# Mutations at the interface of a minibinder and an acyl carrier protein

The starting design is a helical minibinder of 90 residues, set against the acyl carrier protein (ACP) of Paenibacillaceae. No binder described here was made or tested; structures and binding effects alike are computed.

Target sequence: MTEIRKQIGSILSEVLNTPIPPQGNPKRGELPNWDSLKHMELILRLEEQFDVRFSIREVAGIQSLDDIARIIEVKS

Starting binder sequence: SAQKQMDEAVEIFQKLADKVPPKERAKVLGFMVVLVELREAGAPAEAFLNTRAQLLKVVKGANVPESVKKSFEKAINVFVKLAIKEAEAN

Predicted structure:
């Protein structure tokens, strides 16, 4: 597990008010409280934490924690 | 082309969203993401029009200059018009 994934999981947990396992790969389709507004709230927090910008197409394509980690690692 | 124009509208929209206070920005961007998702899903015109109405309501209430609101409306309308035309052609 990378530090980046740990930070993403912590932020996602705060946004959803839901515990996220450290090794888990939560997916949007599996978490009904991960709606479109929560998704964008998550993205904006990630942009601030990692000093990156997501395009709207990237945001629409993110379906899991792994997807987020992959994009952040490319942008860092 | 219609795809290029829609891509440009999204890019313009995203740049305009940088001018929106953080509290309102997530909501504005969230509705635009829904419009993009509706296009990818091949949604009917009604879904685009309903989402556009909600997005325009948020933009109208946002703490930004009137010129910024008008630019948002233009970008949203370009995207929605072309997305509906694309959906009806398929």

The binder meets the target with its first two helices. From the first, Val10 and Gln14 rest against target Ile56, and Gln14 also hydrogen bonds to the target backbone. From the second, Leu29, Met32 and Val33 cover a nonpolar patch formed by target Met40, Ile56, Val59 and Ala60, while binder Glu37 pairs with target Arg28. Each mutant is built on the running best, initially this design, and compared with it.

## Leu29Tyr

Binder Leu29 lies against target Met40 and Ile56. With Leu29Tyr, the binder is predicted to bind the target less readily. The mutant cannot be placed reliably on the target, so its contacts are unknown, but a rigid aromatic ring may be too large for the space leucine occupies.

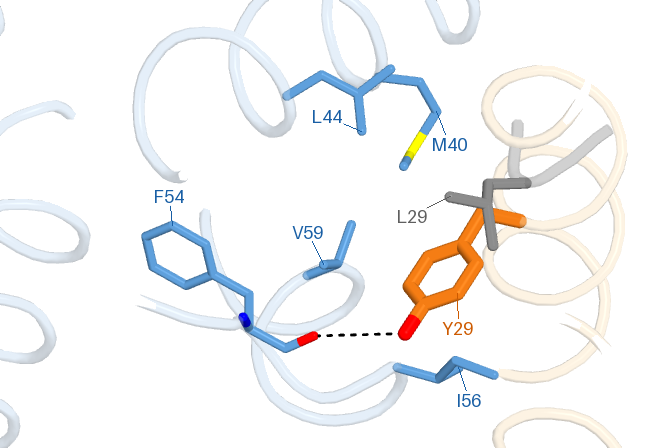
Leu29Tyr, with the old side chain in gray, the new one in orange, and target Met40, Leu44, Phe54, Ile56 and Val59 in blue. These views use one predicted model apiece and draw its polar contacts as dashes; the text counts only contacts that most of the models share.

## Asp7Ala

Binder Asp7, on the first helix, only grazes target Arg57. Asp7Ala is expected to leave the binder about as potent as the running best. Alanine keeps no lasting contact with the target, which suggests that the aspartate contributes little in this design.

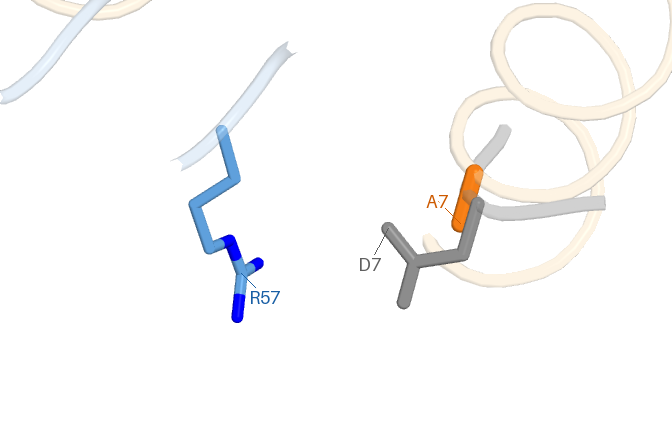
Asp7Ala beside target Arg57.

## Glu37Met

Binder Glu37 forms a salt bridge with target Arg28. With Glu37Met, computed binding is flat against the running best. Methionine leans on target Ala60 instead, so a nonpolar contact may be replacing an ion pair of similar worth.

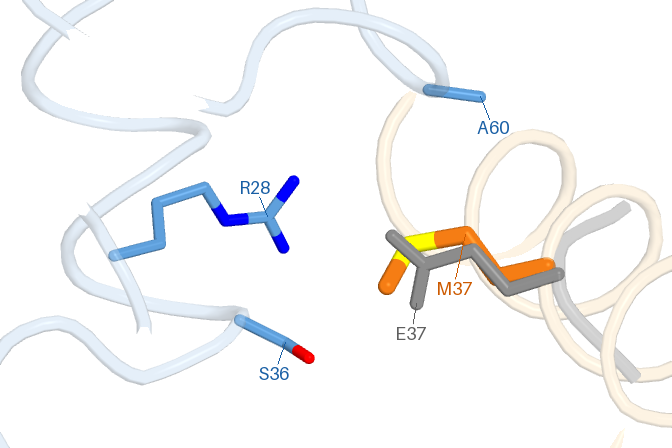
Glu37Met with target Arg28, Ser36 and Ala60.

## Leu29Ile

This mutation moves the branch point of the binder side chain that spans target Met40 and Ile56. Under Leu29Ile, predicted affinity holds steady. Isoleucine keeps the contact with Met40 and loses that with Ile56, apparently at little cost.

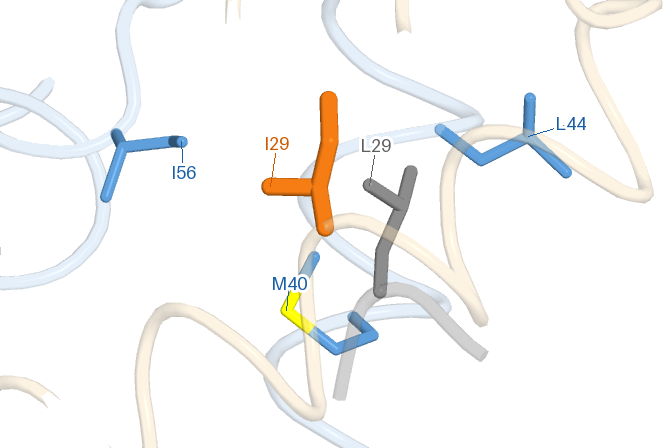
Leu29Ile with target Met40, Leu44 and Ile56.

## Gln14Lys

Binder Gln14 hydrogen bonds to the backbone of target Phe54 and Ile56 and lies against Ser55 and Ile56, where a loop enters a helix. Per the model, Gln14Lys probably lowers affinity. No dependable bound arrangement emerges. Lysine cannot accept a hydrogen bond through its side chain, and its positive charge may be unwelcome near target Arg53 and Arg57.

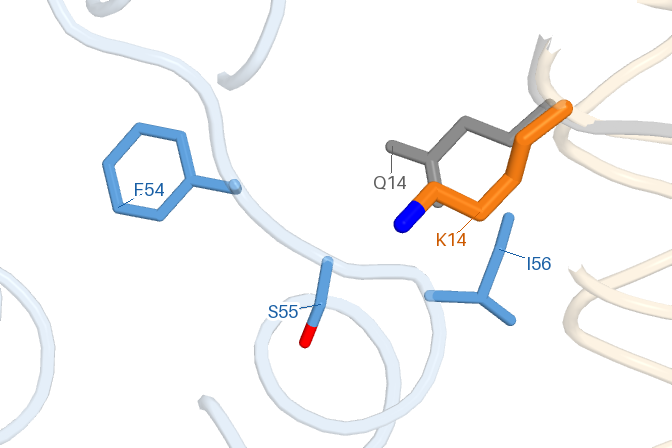
Gln14Lys with target Phe54, Ser55 and Ile56.

## Gln14Asp

The same glutamine, bonded to the backbone of target Phe54 and Ile56, here becomes a shorter, acidic residue. For the binder carrying Gln14Asp, the modelled association is favored, and this mutant becomes the running best.

Asp14 gives up the bond to target Phe54 but retains the bond to the Ile56 backbone and the contacts with Ser55 and Ile56. A carboxylate is a good acceptor for the exposed amide groups at the start of a helix, and its charge complements the neighboring arginines. Either effect could explain why aspartate and lysine act in opposite directions.

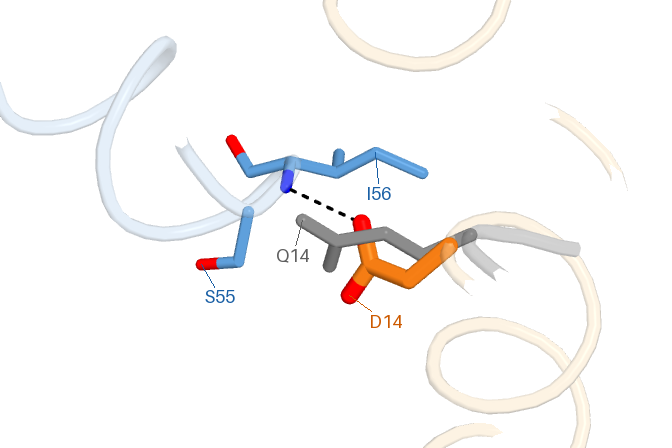
Gln14Asp with target Ser55 and Ile56, the old binder laid onto the new pose.

## Asp7Glu

In the running best, which now carries Asp14, binder Asp7 makes a salt bridge with target Arg57. With Asp7Glu, the binder is predicted to bind much as before. Glutamate touches Arg57 without forming the bridge. Taken with the alanine mutant, this suggests a tolerant position.

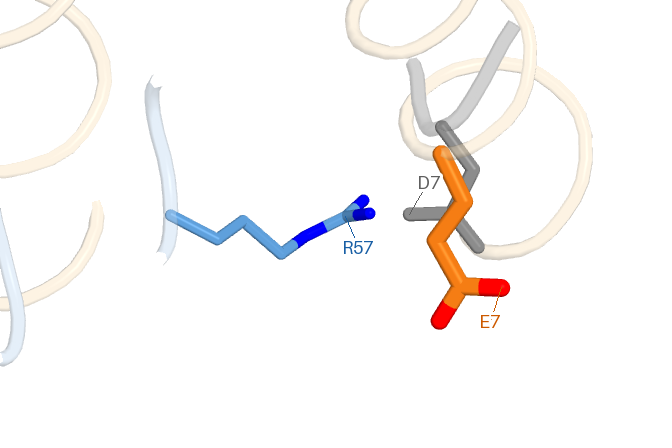
Asp7Glu beside target Arg57.

## Asp18His

Binder Asp18, a helical turn beyond Asp14, forms a salt bridge with target Arg53. Asp18His is expected to render the binder less potent than the running best.

Histidine still touches Arg53 and hydrogen bonds to it, but the charge pairing is gone. Binder Arg25 also moves from target Arg53 toward Leu44, relieving a close approach of like charges but losing its salt bridge with target Glu47. The aspartate may therefore support a small network of charges.

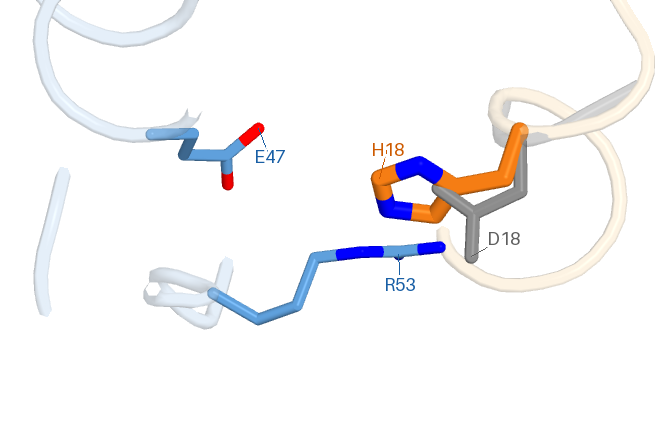
Asp18His with target Glu47 and Arg53, the old binder laid onto the new pose.

## Asp14Pro

Binder Asp14 sits against target Ser55 and Ile56 and bonds to the backbone of the latter. With Asp14Pro, computed binding is down sharply against the running best. The complex has no reliable geometry. Proline removes the carboxylate and probably also distorts the first helix, since it lacks the amide hydrogen needed for helical bonding.

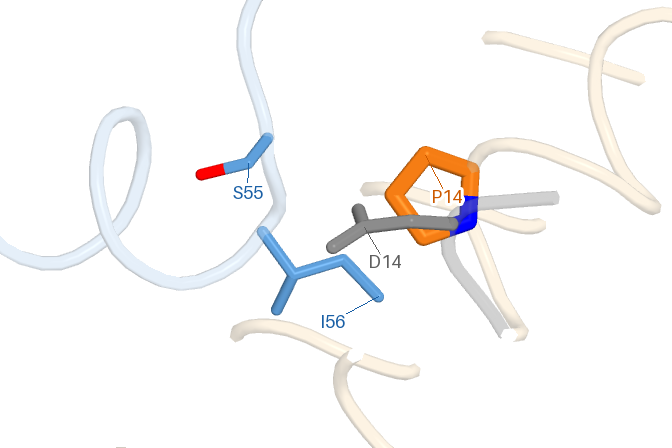
Asp14Pro with target Ser55 and Ile56, the mutant laid onto the earlier design's pose.

## Val33Tyr

Binder Val33, on the second helix, contacts target Ile56, Val59 and Ala60. Under Val33Tyr, predicted affinity goes down. The mutant's placement is uncertain, although a large ring tipped with a hydroxyl may be hard to accommodate against this nonpolar patch.

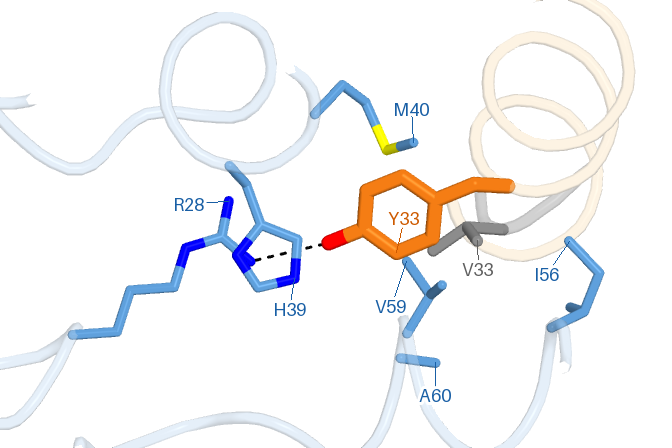
Val33Tyr with target Arg28, His39, Met40, Ile56, Val59 and Ala60.

## Leu29Val

Binder Leu29, still touching target Met40 and Ile56, is shortened by one carbon. Per the model, Leu29Val probably does not alter affinity. Like isoleucine, valine keeps only the Met40 contact. Elsewhere, binder Val36 reaches target Ala60 and binder Arg25 loses its salt bridge with target Glu47, changes that may offset each other.

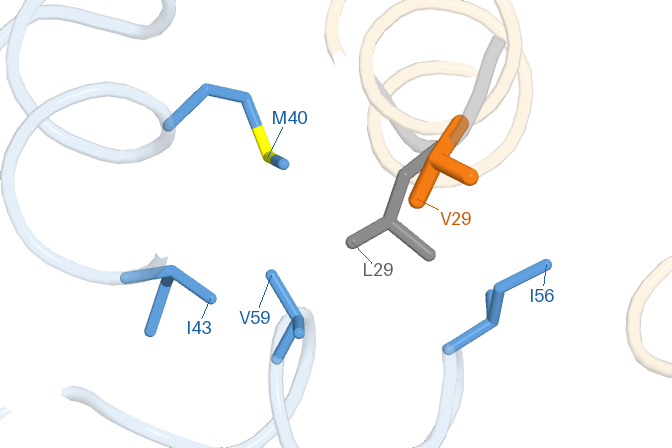
Leu29Val with target Met40, Ile43, Ile56 and Val59.

## Val33Phe

A phenyl ring is introduced where binder Val33 meets target Ile56, Val59 and Ala60. For the binder carrying Val33Phe, the modelled association is on par with the running best.

The ring leaves Ile56, keeps Val59 and Ala60, and extends to target Ser36 and His39. Binder Asp7 also gains packing and a backbone hydrogen bond with target Arg57. These additions may compensate for the ring's bulk, and the comparison with tyrosine points to the hydroxyl as that mutant's likely liability.

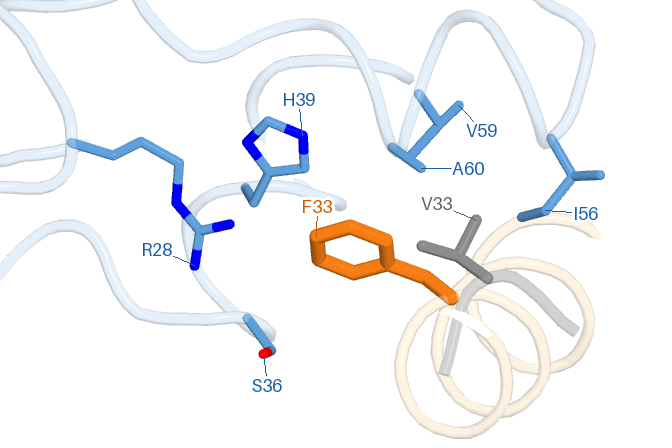
Val33Phe with target Arg28, Ser36, His39, Ile56, Val59 and Ala60.

## Val33Ala

Binder Val33, against target Ile56, Val59 and Ala60, is here reduced to a methyl side chain. With Val33Ala, the binder is predicted to bind far more readily, and the mutation joins Gln14Asp in the running best.

Alanine still touches Val59 and Ala60. Binder Phe31 now meets target Met40, while binder Leu29 parts from target Ile56. The smaller side chain may let the second helix settle differently on the target, and alanine also favors helical structure more than valine does. Since phenylalanine is tolerated, size alone is unlikely to be the whole explanation.

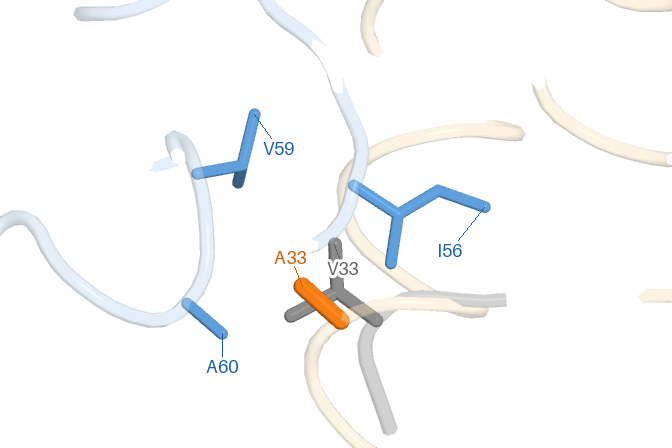
Val33Ala with target Ile56, Val59 and Ala60.

## Phe13Leu

In the running best, binder Phe13 on the first helix rests against target Ile56. Phe13Leu is expected to render the binder more potent, and it too is carried forward.

Leucine makes only a glancing contact with Ile56, but binder Leu29 regains its own contact with that residue. The benefit may thus be indirect, with removal of the ring allowing neighboring side chains to fit better around Ile56.

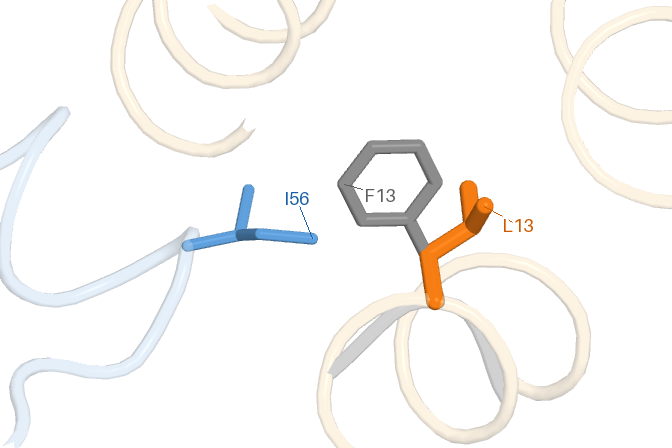
Phe13Leu beside target Ile56.

## Ala26Trp

Binder Ala26, early in the second helix, faces and touches target Leu44. With Ala26Trp, computed binding falls far below that of the running best.

Tryptophan reaches target Met40 as well as Leu44, and binder Glu37 picks up target Ala60. However, binder Arg25 loses its packing against target Glu47, and binder Lys27 loses target Met40. The indole probably wedges this end of the helix away, costing more than its added surface returns.

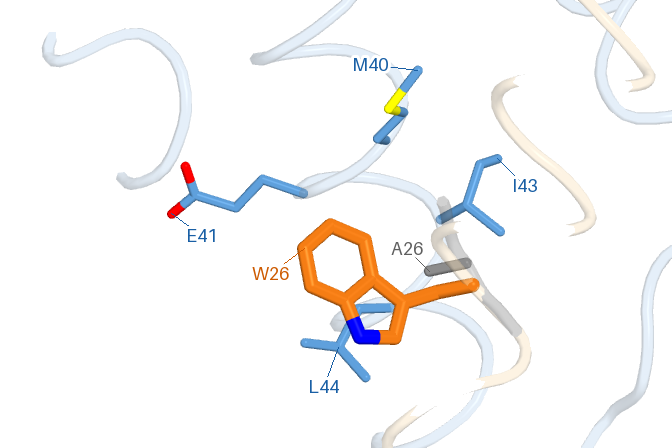
Ala26Trp with target Met40, Glu41, Ile43 and Leu44.

## Leu29Phe

Binder Leu29 now lies against target Ile56 and Val59. Under Leu29Phe, predicted affinity drops steeply. No trustworthy pose is obtained. Both aromatic replacements at this position fare poorly while isoleucine and valine are tolerated, which suggests that the ring itself fits badly, with or without a hydroxyl.

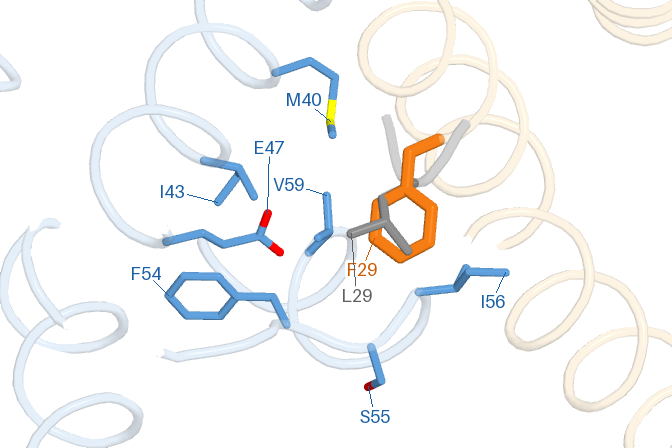
Leu29Phe with target Met40, Ile43, Glu47, Phe54, Ser55, Ile56 and Val59.

## Phe13Leu/Gln14Asp/Val33Ala

The best design of the series carries Phe13Leu/Gln14Asp/Val33Ala. It is predicted to bind far better than the starting design, and its interface is modelled with confidence.

Final binder sequence: SAQKQMDEAVEILDKLADKVPPKERAKVLGFMAVLVELREAGAPAEAFLNTRAQLLKVVKGANVPESVKKSFEKAINVFVKLAIKEAEAN

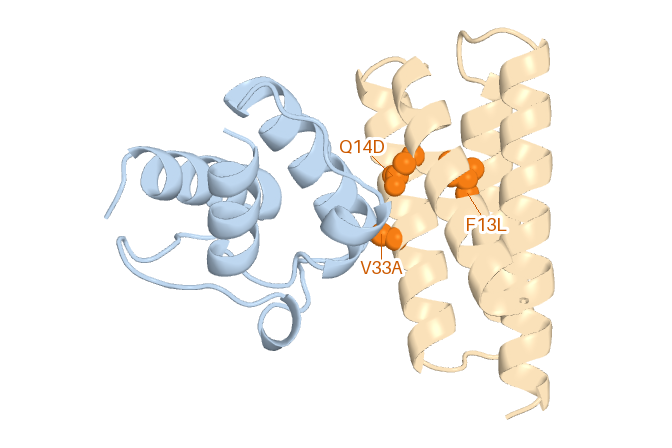
The whole final complex, with the target in pale blue, the binder in pale orange, and the side chains of Phe13Leu/Gln14Asp/Val33Ala as orange spheres.

## What the target asks of a binder

The predictions favor compact nonpolar side chains over the target's hydrophobic patch. Binder Val10, Leu29 and Met32 gather around target Ile56, binder Ala33 and Val36 cover the area of Val59 and Ala60, and binder Ala26, Lys27 and Phe31 meet Leu44 or Met40. Among the residues tried, alanine is preferred at binder positions 26 and 33 and leucine at 13, while position 29 accepts leucine, isoleucine or valine.

Along the target's basic stretch from Arg53 to Arg57, the predictions favor aspartate at binder position 14, bonded to the Ile56 backbone, and at 18, paired with Arg53 next to the bridge between binder Arg25 and target Glu47. The salt bridges from binder positions 7 and 37 appear replaceable. The changes to avoid in the binder are aromatic rings at 29, tryptophan at 26, tyrosine at 33, histidine at 18, and lysine or, especially, proline at 14.